Our target is Ribonuclease Z, with this sequence: MIFNKEESFILVSQEEISIENFLQNLENEYAKLKNDNLVIDLLGFSKLTPYNVISFLEIAKKYKKNGQSFVLVSNKVSYDDVPDEINLVPTIKEARDIVEMEEIERDLGL

We began from this antibody Fv: VH: EVQLVESGGGLVQPGGSLRLSCAASGFTFSDYGMNWVRQAPGKGLEWVGFILSEADGGTTEYSTSVKGRFTISRDNSKNTLYLQMNSLRAEDTAVYYCARFRFRDGSDFWGQGTLVTVSS VL: DIQMTQSPSSLSASVGDRVTITCRASSSVYIVHWYQQKPGKAPKLLIYDASKLQSGVPSRFSGSGSGTDYTLTISSLQPEDFATYYCQQFSSPPLTFGQGTKLEIK

Co-folded model of the target and the binder:
């Protein structure tokens, strides 16, 4: 997995891997990453299904419970098909905007 | 009005092949995922597999009981769903339903089914 | 594969009774649907996405639950409600059904 530290989050990607194995690797790193906001770059997957996105639901809930942002980035899945608990956006720029907005909301107690 | 009509069922010997069709009308077929679901006589429902809409990736998934033997395909220009069944076994005897779905909305419309009997 | 176990397998109840049918997943799921099937008919969707009522379904039907435990409730049983009821998880292929619950009206 590739980790790129940004000011407000860690950008996580991995090429030439199945979604299942990528998620497993991400779960294996949870102890190291749990106190960071994450942006998960899925743009490298040419095919992505709503079932692939839903497989991230449990880890996304863990980050939310721990007061951290968890945002998926892909333009291959309809927004209407994903759970409201999952932040799915089409670009890394939009993911950054979500992380920054959620940090403001947490700072305000909202 | 929404309609789904299965056809192609019948009697087939073990090890044989059969192709089922599901003709769709009254809705935009290409916007929907499609399920195949079967029900053996006197038994419960068993999910056979699906094919997703192109917007949702267009991929297929299968139950473990049919994977490698059955193939789901669709022709959006003909509004038709297909199930190719190979290497048929007695336990494949069932009524086969097609059903449309949008991902989170469940299977909101079903055909009336077609009977497949696998027997010597 | 995620197994869906329904309880009870069958029950008998009177018109006007409140009936609850449960469905347990072998691991956590997100999307669960409920279907009604009458003899000789195709299944009919009642509840989708755990708790949302399908169009044309009477409001006496409701669904609830999350994670591994889901319920279908009929608040005041009617004679036309005798049927077999199935849950289905829709979160992770294979999209497994419960084994069914046969509801008989006394």
């Amino acid at each position: 997995m590739i980790f790129n530290k940004e000011e407000s989050f860690i950008l996580v990607s991995q090429e030439e891997i199945s979604i299942e194995n990528f998620l497993q690797n991400l779960e294996n790193e949870y102890a190291k990453l749990k106190n960071d906001n994450l942006v998960i770059d899925l743009l490298g997957f040419s095919k992505l299904t709503p079932y692939n996105v839903i497989s991230f639901l449990e880890i996304a809930k863990k980050y939310k419970k721990n007061g951290q942002s968890f945002v998926l980035v892909s333009n291959k899945v309809s927004y209407d098909d994903v759970p409201d608990e999952i932040n799915l956006v089409p670009t890394i720029k939009e993911a950054r905007d979500i992380v920054e907005m959620e940090e403001i909301e947490r700072d305000l107690g909202l | 009005e929404v309609q789904l009509v299965e056809s192609g069922g019948g009697l087939v010997q073990p090890g044989g092949s059969l192709r089922l069709s599901c003709a769709a009308s009254g809705f935009t077929f290409s916007d929907y995922g499609m399920n195949w679901v079967r029900q053996a006589p006197g038994k419960g429902l068993e999910w056979v597999g699906f094919i997703l809409s192109e917007a949702d990736g267009g991929t297929t998934e299968y139950s473990t009981s049919v994977k490698g033997r059955f193939t789901i395909s669709r022709d959006n220009s003909k509004n038709t769903l297909y199930l190719q069944m190979n290497s048929l076994r007695a336990e494949d005897t069932a009524v086969y339903y097609c059903a449309r779905f949008r991902f989170r909305d469940g299977s909101d419309f079903w055909g009336q089914g077609t009977l497949v009997t696998v027997s010597s | 594969d995620i197994q869906m176990t329904q309880s009870p397998s069958s029950l008998s109840a009177s018109v006007g009774d409140r009936v609850t049918i449960t469905c347990r997943a072998s691991s956590s799921v997100y999307i669960v649907h409920w279907y009604q099937q009458k003899p000789g008919k195709a299944p009919k969707l009642l509840i989708y996405d755990a708790s949302k009522l399908q169009s044309g379904v009477p409001s006496r039907f409701s669904g609830s639950g999350s994670g591994t435990d889901y319920t279908l409730t009929i608040s005041s049983l009617q004679p036309e409600d005798f049927a077999t009821y199935y849950c289905q998880q829709f979160s992770s292929p294979p999209l497994t059904f419960g084994q069914g619950t046969k509801l008989e009206i006394k």

Every structure and outcome here is a computed prediction about the interface, and none was measured in an experiment.

The first mutant carried VH F103→Y in CDR-H3, numbering sequentially along each chain, and the predicted effect was negative. The phenylalanine had rested against the target's P50, Y51, I54 and D81. With tyrosine, the antibody could not be placed reliably, so we had no new contacts to inspect. Perhaps the added hydroxyl was hard to accommodate on that largely nonpolar patch. The starting design remained our template, the best design so far.

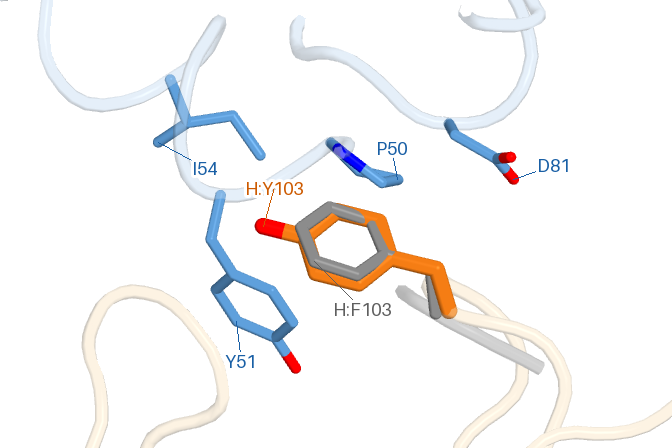
VH F103→Y is shown with the old side chain in gray, the new one in orange, and target residues P50, Y51, I54 and D81 in blue. These views use one predicted model apiece and draw its polar contacts as dashes; the discussion ignores those that don't recur across predictions.

Next came VH F50→L in CDR-H2, whose predicted effect was neutral. Leucine lay against the target's Y51 just as phenylalanine had, although nearby VH L52 lost touch with that tyrosine. Apparently this contact did not require an aromatic ring. With nothing gained, the template kept its phenylalanine.

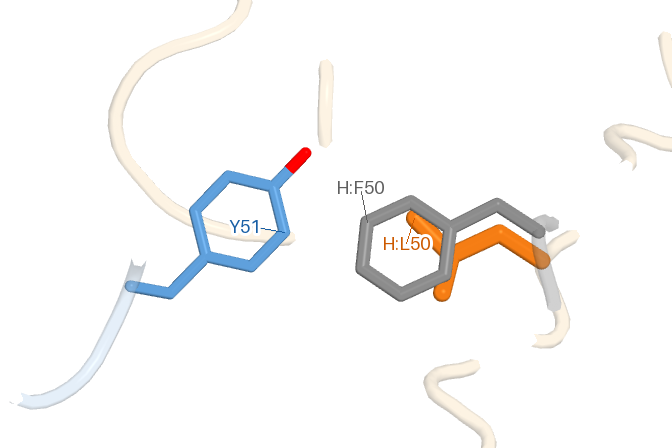
VH F50→L is shown beside the target's Y51.

Back in CDR-H3, VH R104→I had a strongly positive predicted effect. Arginine had leaned on the target's D81, but without forming a salt bridge. Isoleucine settled onto the target's V82 and P83 instead, suggesting that this position was better used for hydrophobic contact, despite the acid next door.

The surroundings shifted too. VH D56 gained a hydrogen bond to the backbone of target S78, VH E61 gained one to target Y51, and VH R102 reached target D80. Meanwhile VH L52 let go of target T49 and Y51, and VL Y30 left target P83. This mutant became the template.

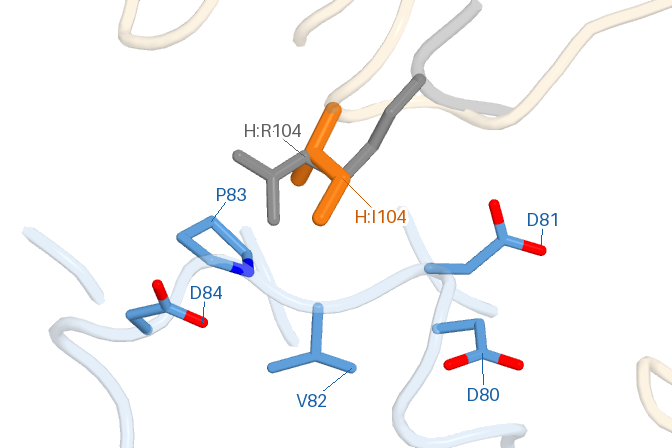
VH R104→I is shown with the target stretch from D80 to D84.

The next mutant combined VH D56→Y in CDR-H2 with VL F90→A in CDR-L3, and together their predicted effect was positive. The aspartate had touched target P50 and bonded to the backbone of target S78, but it sat close to another negative charge, the target's D81. Tyrosine preserved those contacts, added packing against target V77 and D81, and formed a hydrogen bond to D81. A likely repulsion had given way to a polar partnership.

VL F90 had only grazed target I54, and alanine made no lasting contact. Elsewhere, VH L52 regained target T49 and VL I31 reached target P83, while VH R102 left target D80 and VH F103 lost its packing and backbone hydrogen bond with target D81. The tyrosine offered the more obvious explanation, but neither change was tested alone. Both went into the template.

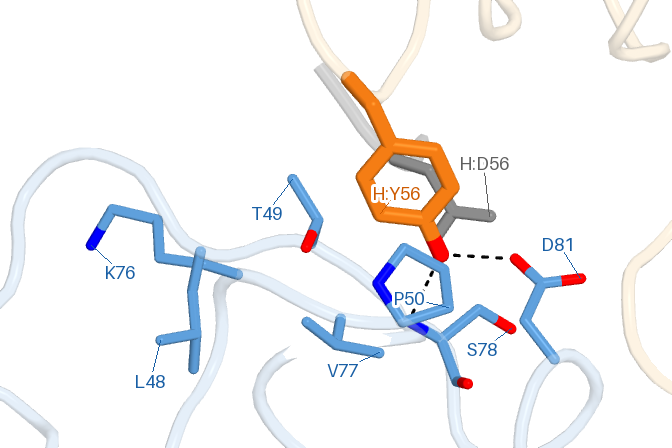
VH D56→Y is shown among target residues including P50, V77, S78 and D81.

Then VH Y56→I was paired with VL S92→T, for a strongly negative predicted effect. The tyrosine had engaged the target's P50, V77, S78 and D81, whereas the serine had merely brushed target Y51. No dependable bound arrangement emerged. Losing the ring and its hydroxyl was a plausible cause, though this pair could not separate the two changes. Neither was kept.

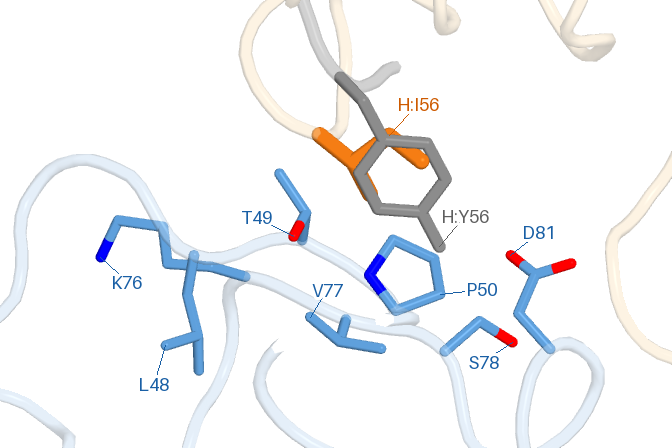
VH Y56→I is shown near the target's P50, V77, S78 and D81.

What about VH Y56→V on its own? The predicted effect was strongly negative, and again the antibody's position was uncertain. This time a single change was responsible. Valine is short, branched and unable to make side-chain hydrogen bonds, so it probably could not bridge the target's P50, S78 and D81 as tyrosine had.

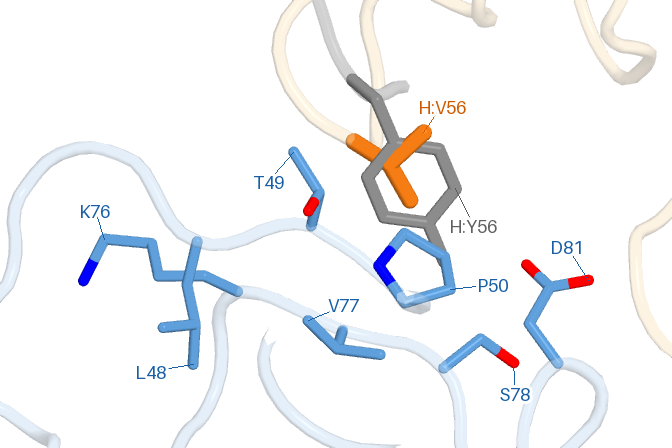
VH Y56→V is shown with the target's P50, V77, S78 and D81 and their neighbours.

In CDR-L3, VL S91→T came out neutral in its predicted effect. Serine had only skimmed the target's Y51 and I54, and threonine did the same. The extra methyl group seemed to add little at this loose contact, and the template stayed as it was.

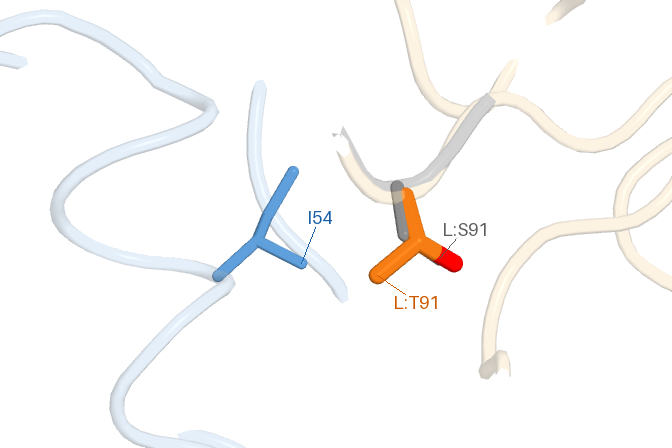
VL S91→T is shown next to the target's I54.

Moving to CDR-L1, we had VL S28→R together with VL Y30→K. Here the predicted effect was negative. You might expect positive charges to suit the target's nearby E58, but arginine hardly touched it, much like the serine before it. The tyrosine had packed against target L57 and E58 and hydrogen-bonded to E58, while lysine lay along target I54 and L57 without that bond. Neither new charge formed a salt bridge, which may be why the loss went uncompensated. The pair was dropped.

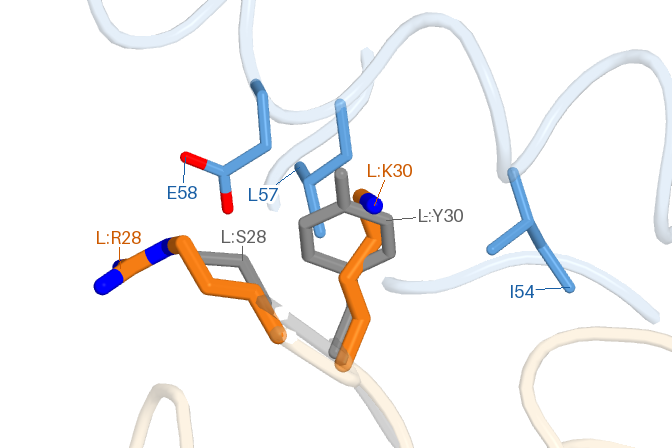
VL Y30→K and VL S28→R are shown with the target's I54, L57 and E58.

With VH Y56→R, the predicted effect was strongly negative. In principle arginine could have paired with the target's D81, but no trustworthy complex emerged. An opposite charge was apparently no substitute for the tyrosine's fit against target P50 and V77 and its hydrogen bonds to S78 and D81. The template kept tyrosine.

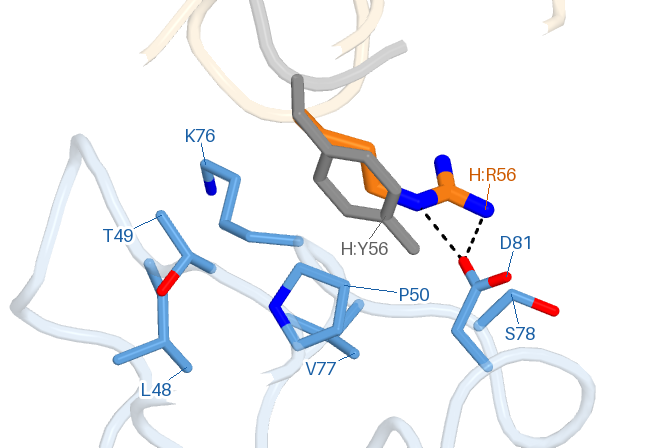
VH Y56→R is shown amid target residues including P50, V77, S78 and D81.

The mutant VH F103→M had a positive predicted effect. Methionine held on to the target's P50, Y51 and I54 and also reached V82. A flexible, nonpolar chain may have followed this surface better than a rigid ring, which would also fit the poor showing of the more polar tyrosine here.

Around it, VH L52 picked up target Y51, VH Y56 picked up target T49, and VL Y30 picked up target I54. The hydrogen bond from VH E61 to target Y51 disappeared, as did the contact between VL I31 and target P83. Methionine was carried forward in the template.

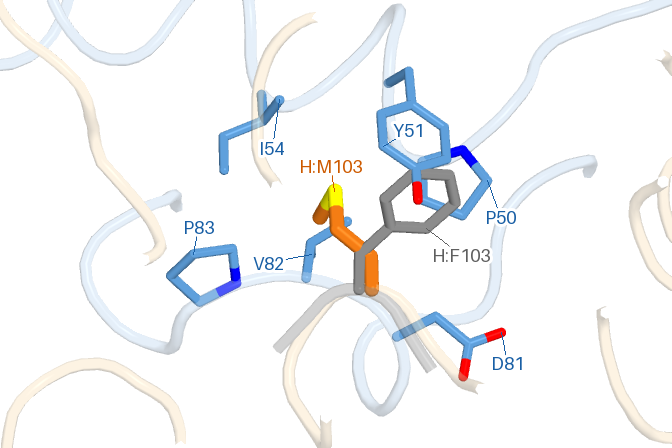
VH F103→M is shown against the target's P50, Y51, I54, D81, V82 and P83.

Combining VH F50→L with VL I31→H gave a strongly negative predicted effect. Leucine again maintained the contact with target Y51, but histidine sat on target P83, whereas isoleucine had sat on I54. VH M103 lost target V82, VH I104 lost target P83, and VL S91 lost target I54. New contacts with target Y51, a backbone hydrogen bond from VL A90 and packing from VL L95, did not make up the difference. Since the leucine had been neutral alone, histidine was the likelier cause, although that test used an earlier template. Both changes were discarded.

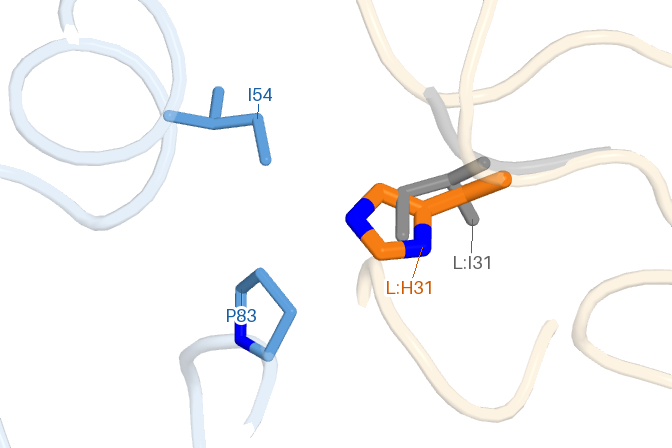
VL I31→H is shown with the target's I54 and P83.

For VL S91→I, the predicted effect was negative. In this template the serine already rested on target I54, and isoleucine did likewise. VH E61 gained packing and a hydrogen bond with target Y51, and VL Y30 reached target K61. However, VH M103 lost target P50 and V82, and VH Y56 lost target T49. The added bulk may have nudged the VH loops out of place, and serine stayed.

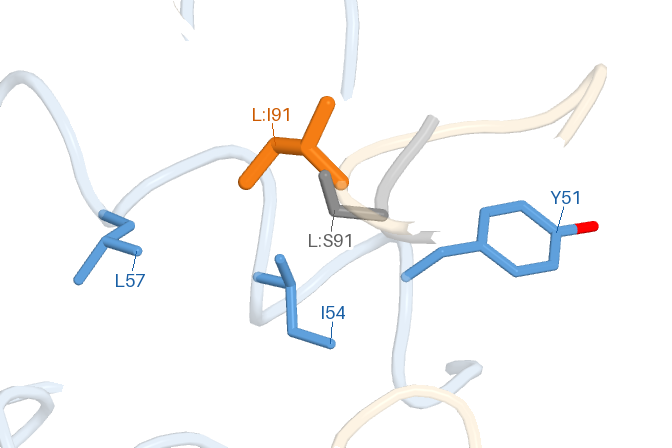
VL S91→I is shown near the target's Y51, I54 and L57.

Another mutant carried VL Y30→W and VL P93→H, and its predicted effect was strongly negative. Tryptophan kept the tyrosine's contacts with target I54 and L57 and extended to K61, but the hydrogen bond to target E58 was gone. Histidine, like proline, lay against target Y51, and VL L95 joined it there. Across the interface, VH L52, Y56 and M103 lost target Y51, T49 and V82, respectively. Either the missing bond or the larger rings could have mattered, and the template took neither change.

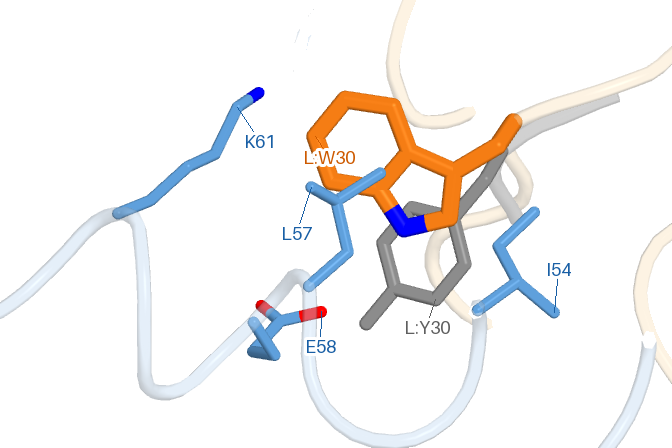
VL Y30→W is shown alongside the target's I54, L57, E58 and K61.

We then came to VL S91→N, with a negative predicted effect. Where serine had packed against target I54, asparagine made only glancing contact with Y51 and I54. As with isoleucine, VH E61 engaged target Y51 and VL Y30 reached target K61, while VH L52, Y56 and M103 lost target Y51, T49 and P50, respectively. A polar and a nonpolar replacement had now both fared poorly, while threonine had been tolerated earlier, so size seemed to be the constraint. Serine remained.

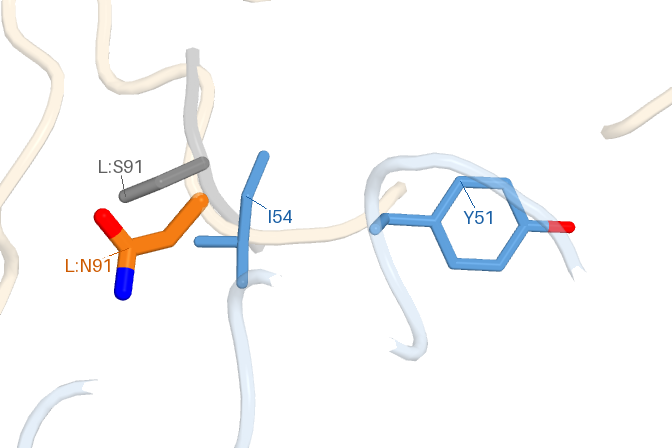
VL S91→N is shown beside the target's Y51 and I54.

The predicted effect of VH I104→D was strongly negative. Isoleucine had covered the target's D81, V82 and P83, but aspartate scarcely met that stretch. VH M103 gained target D81 and lost I54, VL I31 reached target P83, and VH L52 and Y56 lost target Y51 and T49, respectively. The carboxylate was probably repelled by the target's D80 and D81, and it offered little to the nonpolar residues beside them. The template retained isoleucine.

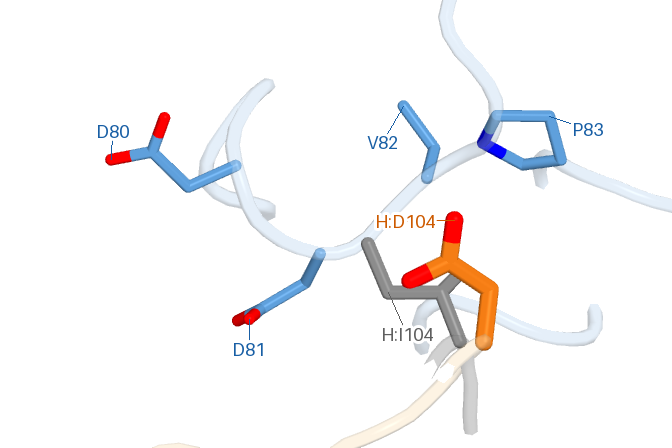
VH I104→D is shown with the target's D80, D81, V82 and P83.

In CDR-H2, VH Y56→S produced a strongly negative predicted effect. Serine still touched target P50 and hydrogen-bonded to D81, but it gave up the packing against target T49, V77 and D81 and the bond to the S78 backbone. VH L52 moved from target T49 and Y51 to P50, VH E61 engaged target Y51, and VH R102 lost its salt bridge with target D81. A hydroxyl alone was apparently insufficient without the reach and surface of the ring.

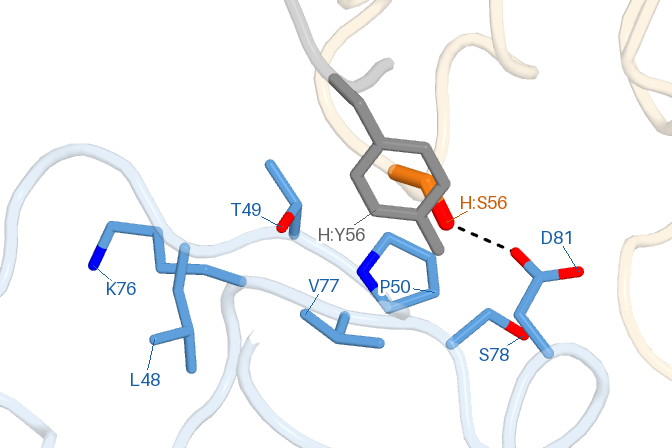
VH Y56→S is shown among target residues including T49, P50, V77, S78 and D81.

So the best design overall carried VH D56→Y, VH F103→M, VH R104→I and VL F90→A. Relative to the start, their combined predicted effect was strongly positive, and the interface was modelled with confidence.

Here is its sequence: VH: EVQLVESGGGLVQPGGSLRLSCAASGFTFSDYGMNWVRQAPGKGLEWVGFILSEAYGGTTEYSTSVKGRFTISRDNSKNTLYLQMNSLRAEDTAVYYCARFRMIDGSDFWGQGTLVTVSS VL: DIQMTQSPSSLSASVGDRVTITCRASSSVYIVHWYQQKPGKAPKLLIYDASKLQSGVPSRFSGSGSGTDYTLTISSLQPEDFATYYCQQASSPPLTFGQGTKLEIK

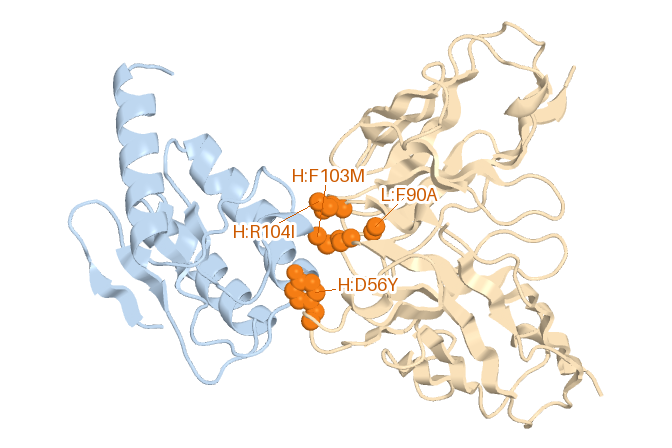
The whole final complex is shown with the target in pale blue, the binder in pale orange, and the side chains that differ from the start as orange spheres.

What, then, did this target want from a binder? The predictions favored nonpolar cover over its P50, Y51, I54, V82 and P83, supplied by a flexible methionine at VH 103 and a branched isoleucine at VH 104. VH F50, VH L52 and VL P93 surrounded the target's Y51, and leucine was tolerated alone at VH 50. At VH 56 they favored tyrosine, which combined broad packing with hydrogen bonds to the target's S78 backbone and D81, while VH R102 supplied a salt bridge to that same aspartate. Along the target's I54, L57 and E58, they favored a hydrogen-bonding tyrosine at VL 30, isoleucine at VL 31 and a small residue at VL 91, though the first two were only changed in pairs.

The predictions argued against an acid at VH 104, tyrosine at VH 103, extra bulk at VL 91, and small, aliphatic or basic replacements for the tyrosine at VH 56. Nor did they reward adding a positive charge simply because a target acid lay nearby. They favored side chains that fitted the nonpolar surface closely and placed their polar groups where a partner was within reach.